# Minibinder variants against the N-terminal Ras-GEF domain of Ras guanine nucleotide exchange factor K

The site on the N-terminal Ras-GEF domain of Dictyostelium discoideum Ras guanine nucleotide exchange factor K posed a mixed chemical problem. An extended loop offered backbone groups for hydrogen bonding, while the helices beside it presented aromatic and aliphatic side chains among hydroxyls and positive charges. A binder had to cover the nonpolar surface without stranding polar groups away from water. All structures and binding effects described here came from computation alone, with nothing measured.

Target sequence: LNAEIDAATLNKLIIRLTNPVFHDLTFMKTFLMTYSSYTTTTTLLKKLFERFQVPTHIDERERLSAQLRVANVIKYWVEHHYEDFCHESTKLMVDFVDTHMMIAFPTLGVQIRNCILKRT

Starting binder sequence: SDELDNYLIVFLDKDGKPLVIAYVIIKKEEFNKELLKEFLKFAGDKDVDNLKILRVTKDKKGKMKKKEQIVNVKELLK

In silico complex, binder last:
Amino acid sequence: LNAEIDAATLNKLIIRLTNPVFHDLTFMKTFLMTYSSYTTTTTLLKKLFERFQVPTHIDERERLSAQLRVANVIKYWVEHHYEDFCHESTKLMVDFVDTHMMIAFPTLGVQIRNCILKRT
Amino acid sequence: SDELDNYLIVFLDKDGKPLVIAYVIIKKEEFNKELLKEFLKFAGDKDVDNLKILRVTKDKKGKMKKKEQIVNVKELLK
Repeated sequence: LNAEIDAATLNKLIIRLTNPVFHDLTFMKTFLMTYSSYTTTTTLLKKLFERFQVPTHIDERERLSAQLRVANVIKYWVEHHYEDFCHESTKLMVDFVDTHMMIAFPTLGVQIRNCILKRT
Repeated sequence: SDELDNYLIVFLDKDGKPLVIAYVIIKKEEFNKELLKEFLKFAGDKDVDNLKILRVTKDKKGKMKKKEQIVNVKELLK
């Protein structure tokens, strides 16, 4: 039996989702199709925001890599799963993009905001 | 078939609260009740009542689809 098995808590899945070095596209797509069955959009957003706020003792290059991965997950989520967001969760996402993500990654922040505008 | 399916298996307590989530990549024909019984060891000492099985596949056009099934642990172990 050749199979991949990874049993985890939600927090461990979020760590896998936002791994700055190993980008598992199939896992990301599978997770974003299924998360509403075991957590909420608001909970996932808040956990992604926590992952974006990397502790200051972490090396800057490593911190930016982690932040970039989180931003790309959010971008994919908005582009392919915008129906998951209600008024409240959209407000949380926009607020975070404008106040944190736009500073670190202005080009990506603008791309995310444009995706939101297209969908409204 | 050599195609692999992606599963998320959510271990739920009696109140429906997620305790553990397993991500499994395996051939469809190898995913069966005996394998599910083995997965229960991932619960450790936790009191799992039900398994929510989320199977993700691709259709002919590459569009991803999700199917959900609930399996009761007591029934599984009979």

The 78-residue starting binder paired its second strand with the target loop and laid its sheet against the target helices. It served as the first reference, meaning the best design so far, from which each variant was made and with which it was compared. All mutations were in the binder.

Variant 1. I25E was compared with the reference, and its predicted binding was judged equivalent. On strand 2, isoleucine had rested against target E4 and shared a backbone hydrogen bond with it. Glutamate lost these contacts and lay near the like charge of target D24. The contacts did not explain why this cost so little. I25 was retained.

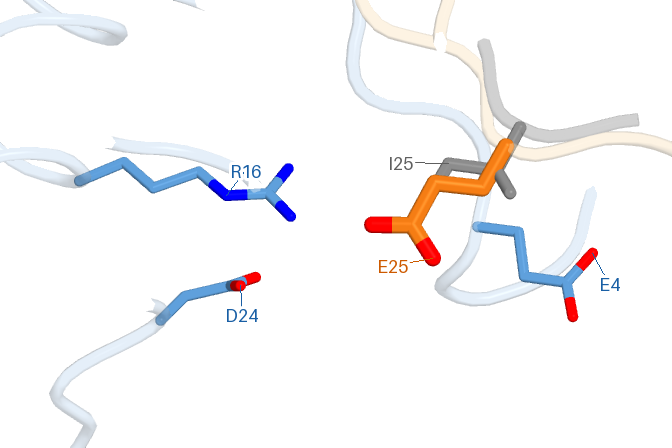
I25E with target E4, R16 and D24; in the close-ups, the old side chain is gray, the new one orange and target residues blue. In every panel, a dashed line is a polar contact in that particular model; a bond that most other predictions lack is treated as absent in the text.

Variant 2. The change was P18Y/V20M, and the computed verdict was neutral for binding. In a binder loop, tyrosine traded the proline's contact with target Y38 for a hydrogen bond to the backbone of target L10. On strand 2, methionine settled against target A7, which valine had only grazed, while binder F42 lost its contact there. Gains and losses may have cancelled, and neither mutation was kept.

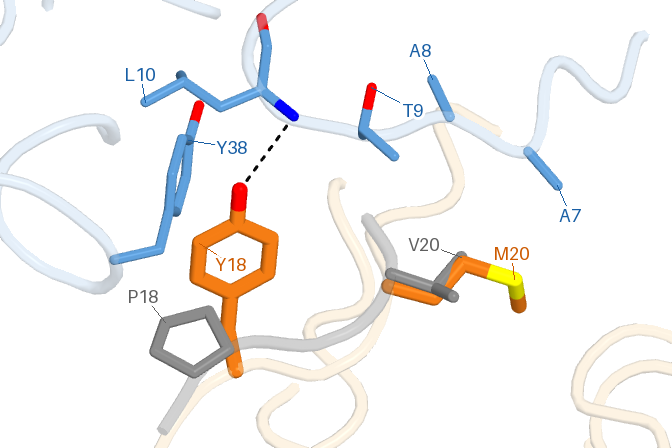
P18Y/V20M with target A7, A8, T9, L10 and Y38.

Variant 3. Relative to the reference, M64L was predicted to bind about the same. Both side chains lay against target K29 and M33 from strand 4, and binder V56 picked up contact with target M33. Either nonpolar residue seemed adequate for this patch, and M64 stayed.

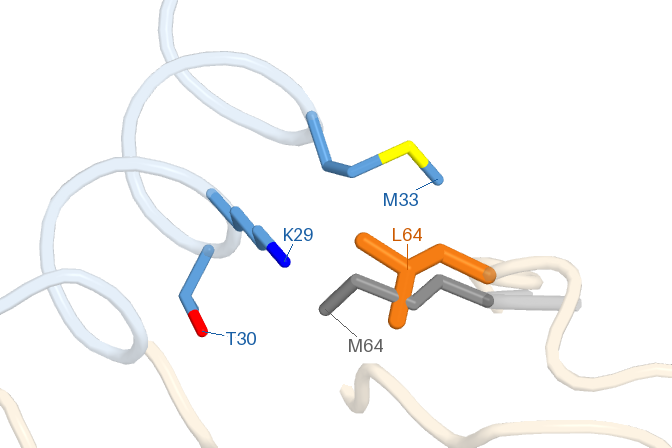
M64L with target K29, T30 and M33.

Variant 4. With K65Q, the modelled complex formed about as readily as before. This strand 4 position only brushed target M33, whether it held lysine or glutamine, so its positive charge probably contributed little. The reference was unchanged.

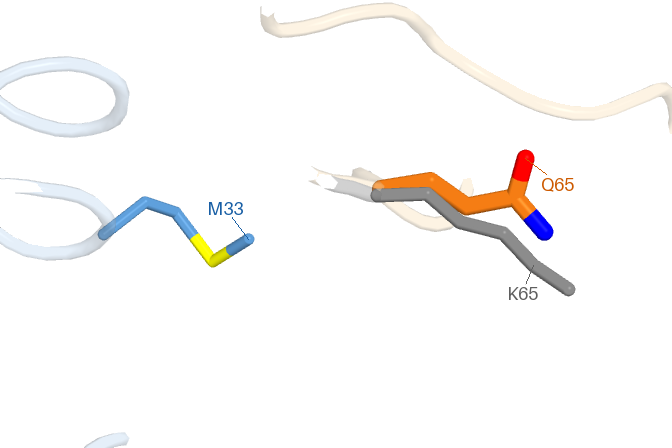
K65Q beside target M33.

Variant 5. N6G was set against the reference, and its predicted binding was judged worse. Asparagine on strand 1 had leaned on target T30, but the variant could not be placed reliably on the target. Glycine has no side chain and tends to loosen a strand, so lost packing or a less stable sheet could have been responsible. N6 was kept.

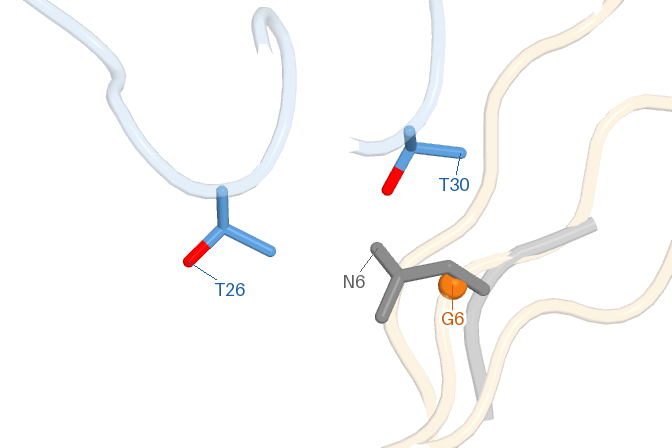
N6G with target T26 and T30.

Variant 6. For I21Q, the computed verdict was strongly destabilizing for binding. Isoleucine on strand 2 had nestled among target L10, L13 and Y38 while its backbone bonded to that of target A8. No dependable bound structure emerged with glutamine. A polar amide was plausibly a poor match for these largely nonpolar neighbors, and the mutation was dropped.

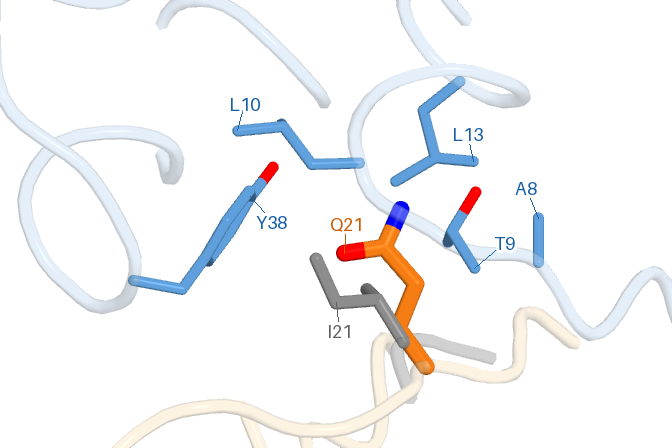
I21Q laid onto the earlier design's pose, with target A8, T9, L10, L13 and Y38.

Variant 7. N6H was expected to bind much as the reference did. Histidine met target T26, whereas asparagine had met target T30. Taken with the glycine result, this suggested that binder position 6 benefited from a side chain without requiring asparagine in particular. The reference stood.

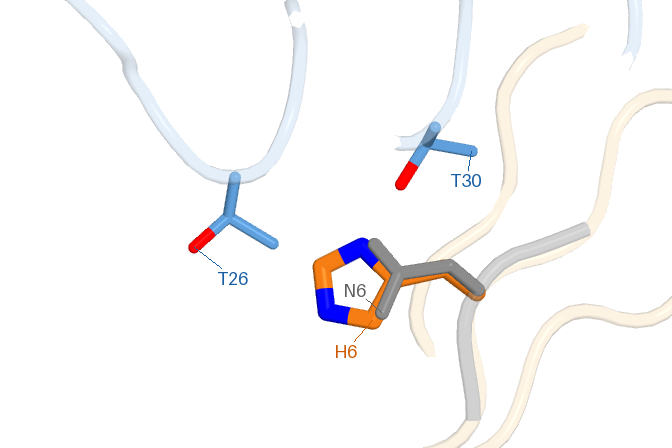
N6H with target T26 and T30.

Variant 8. With I21M, the modelled complex formed far less readily. The isoleucine's fit against target L10, L13 and Y38 gave way to an arrangement too uncertain to interpret. Methionine is nonpolar, so polarity alone could not account for both results at this position. Like glutamine, it is flexible and unbranched, which suggested that the compact, strand-favoring β-branch of isoleucine mattered. I21 remained.

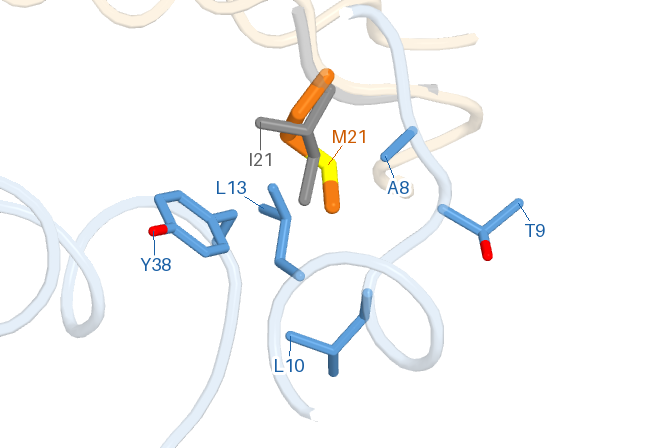
I21M with target A8, T9, L10, L13 and Y38.

Variant 9. K65I was weighed against the reference, and its computed binding was judged equivalent. Isoleucine, like lysine, made only glancing contact with target M33. Charged, polar and nonpolar residues had now fared alike here, as would suit a position at the margin of the interface. K65 was left in place.

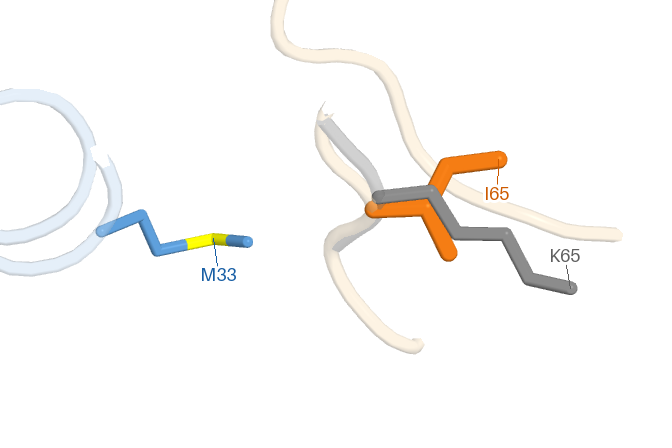
K65I beside target M33.

Variant 10. The mutation was V56I, and the predicted effect on binding was neutral. From strand 3, valine had contacted target T30, and the longer isoleucine also reached target M33 and T34. The broader contact brought no evident benefit, and the mutation was not carried forward.

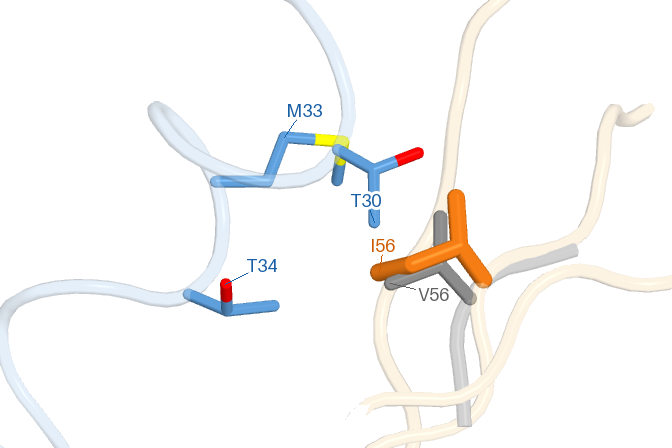
V56I with target T30, M33 and T34.

Variant 11. Relative to the reference, P18I/Y23H was predicted to bind about equally well. Isoleucine preserved the binder loop's contact with target Y38. On strand 2, histidine kept the tyrosine's backbone bond to target D6 and its contact with target F27, but exchanged packing against target R16 and T30 for a hydrogen bond to that arginine. Binder K66 moved its hydrogen bond from the backbone of target M33 to target S37, while binder K52 and V56 gained packing against target S37 and M33, respectively. These shifts may have balanced out, and neither mutation was adopted.

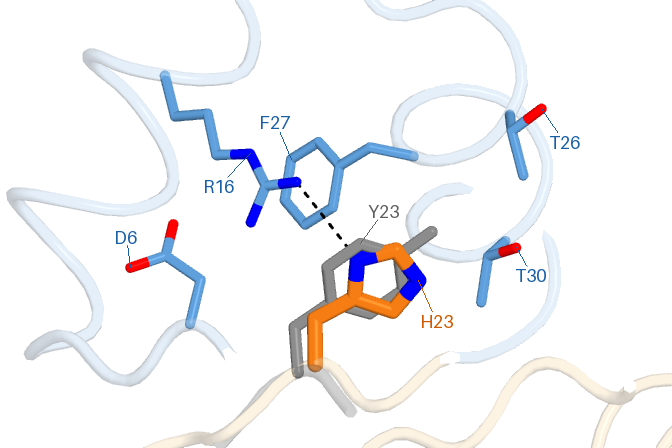
Y23H with target D6, R16, T26, F27 and T30.

Variant 12. With L8M/Y23F, the modelled complex formed far more readily. On strand 1, leucine had touched target T34 and Y38; methionine left the latter and extended across target F27, T30, F31 and T34. Phenylalanine retained the tyrosine's contacts and added target T26, while binder V56 gained target M33. A flexible, sulfur-bearing chain often fits well against aromatic rings, and removing a hydroxyl may have made the binder's ring easier to bury. Neither mutation was tested alone, so the gain belonged to the pair. This variant became the reference.

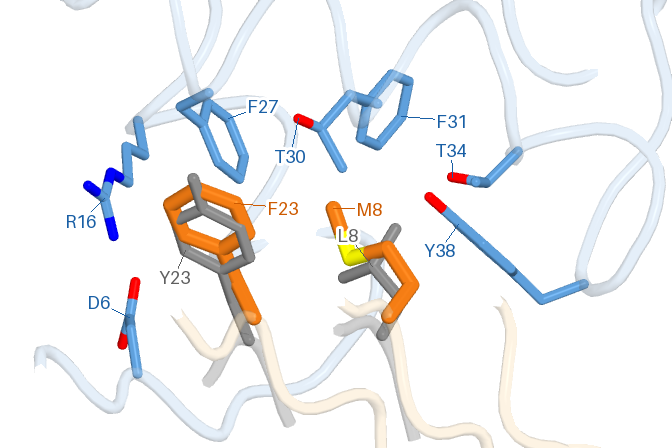
L8M/Y23F with target D6, R16, F27, T30, F31, T34 and Y38.

Variant 13. F42K was compared with the new reference, and its predicted binding was judged better. Phenylalanine on helix 1 had covered target I5 and A7, whereas lysine only skimmed target I5. Binder V20 gained contact with target A8, but binder I21 lost target L10, and the backbone bonds from binder F23 to target D6 and binder I25 to target E4 disappeared. These changes, mostly losses, did not explain the improvement. F42K was carried forward.

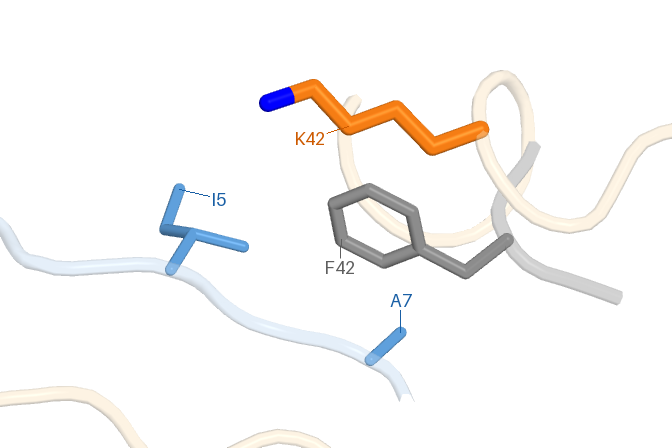
F42K with target I5 and A7.

Variant 14. For I25M/V56S, the computed verdict was destabilizing for binding. Binder I25 by now only grazed target N2 and T26, and methionine stayed similarly peripheral. Serine largely withdrew from target T30 and M33, where valine had rested, and binder K66 lost its bond to the backbone of target M33. Reduced nonpolar packing at binder position 56 seemed the likelier cause, although the mutations were not separated. Both were discarded.

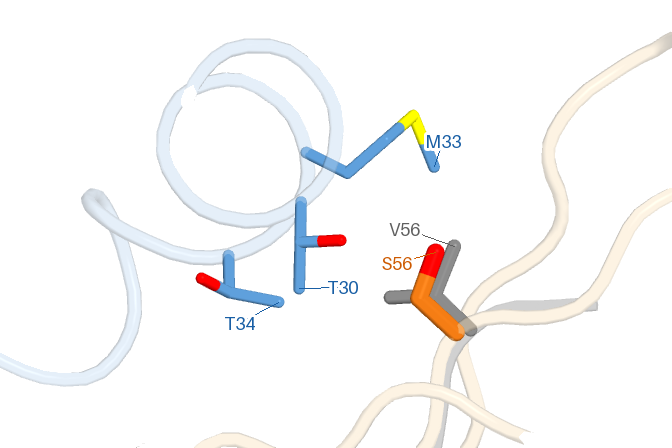
V56S with target T30, M33 and T34.

Variant 15. Relative to the reference, V20L was predicted to bind better. Valine had contacted target A8, whereas leucine lay along target A7, A8 and T9. Binder F11 also reached target A7, and binder I21 recovered target L10. The longer branched side chain probably seated strand 2 more snugly against the target loop. Methionine had brought no gain here, but it had been paired with P18Y in an earlier reference. V20L was kept.

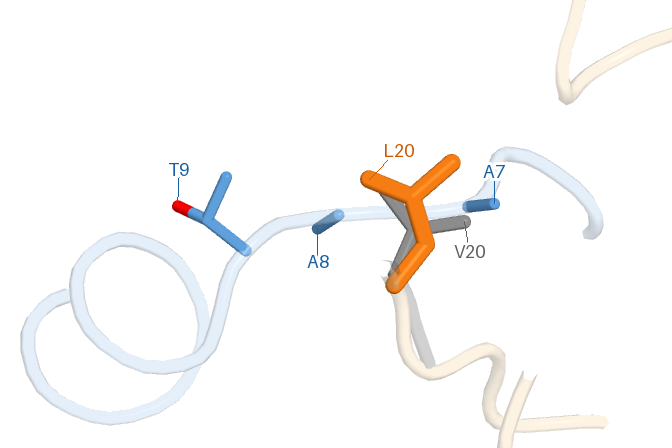
V20L with target A7, A8 and T9.

Variant 16. With M8I/K42I, the modelled complex formed far less readily. In the reference, methionine had spanned target F27, T30, F31 and T34, and lysine had come to rest against target I5. The variant gave no trustworthy binding geometry. Isoleucine may have been too short and rigid to reach the target's aromatic rings from binder position 8, but a cost from K42I could not be excluded. Neither mutation was retained.

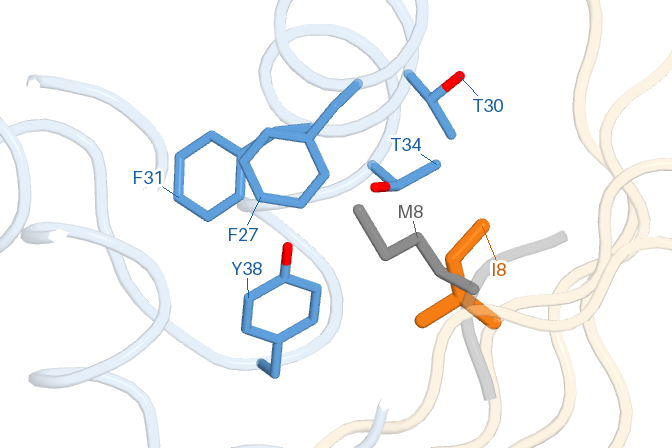
M8I with target F27, T30, F31, T34 and Y38.

Variant 17. L54V was set against the reference, and its predicted binding was judged equivalent. On strand 3, leucine had covered target T34, S37 and Y38, while valine kept only the first. Binder M8 gained target Y38, and binder K66 and E68 formed hydrogen bonds to target S36 and S37, respectively. Meanwhile, binder V56 lost target T30, and binder K66 lost its bond to target M33 and its packing against target T34. The new contacts may have offset the losses, and L54 stayed.

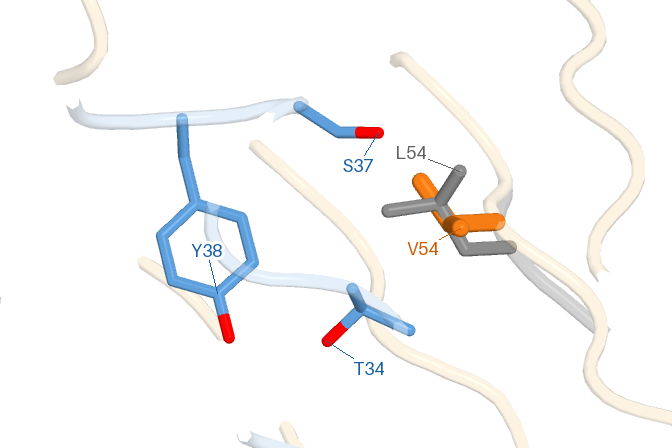
L54V with target T34, S37 and Y38.

The best design was variant 15, which carried L8M/V20L/Y23F/F42K. It was predicted to bind far better than the starting design, and its interface was modelled with confidence.

Final binder sequence: SDELDNYMIVFLDKDGKPLLIAFVIIKKEEFNKELLKEFLKKAGDKDVDNLKILRVTKDKKGKMKKKEQIVNVKELLK

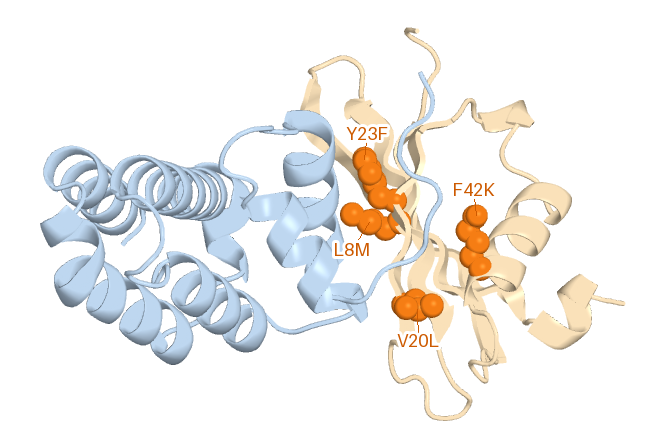
The whole final complex, with the target pale blue, the binder pale orange and the side chains that differ from the start as orange spheres.

Overall, the predictions favored a sheet with well-fitted nonpolar side chains. Binder position 21 called for isoleucine, lying against target L10, L13 and Y38 and backbone-bonded to target A8. Binder M8 and F23 were favored as a pair over the patch around target F27 and T30, and binder L20 was favored along target A7 to T9. Lysine was preferred to phenylalanine at binder position 42, for reasons that remained unclear.

Around this core, nonpolar binder residues 54, 56 and 64 covered the helical surface from target K29 to Y38 and tolerated conservative exchanges, while binder K52 and K66 hydrogen-bonded to the target backbone. Binder position 65 accepted varied chemistry. The predictions argued against glutamine or methionine at binder position 21 and glycine at position 6. They also disfavored I25M/V56S and, strongly, M8I/K42I, although the share of each mutation in those pairs was unresolved.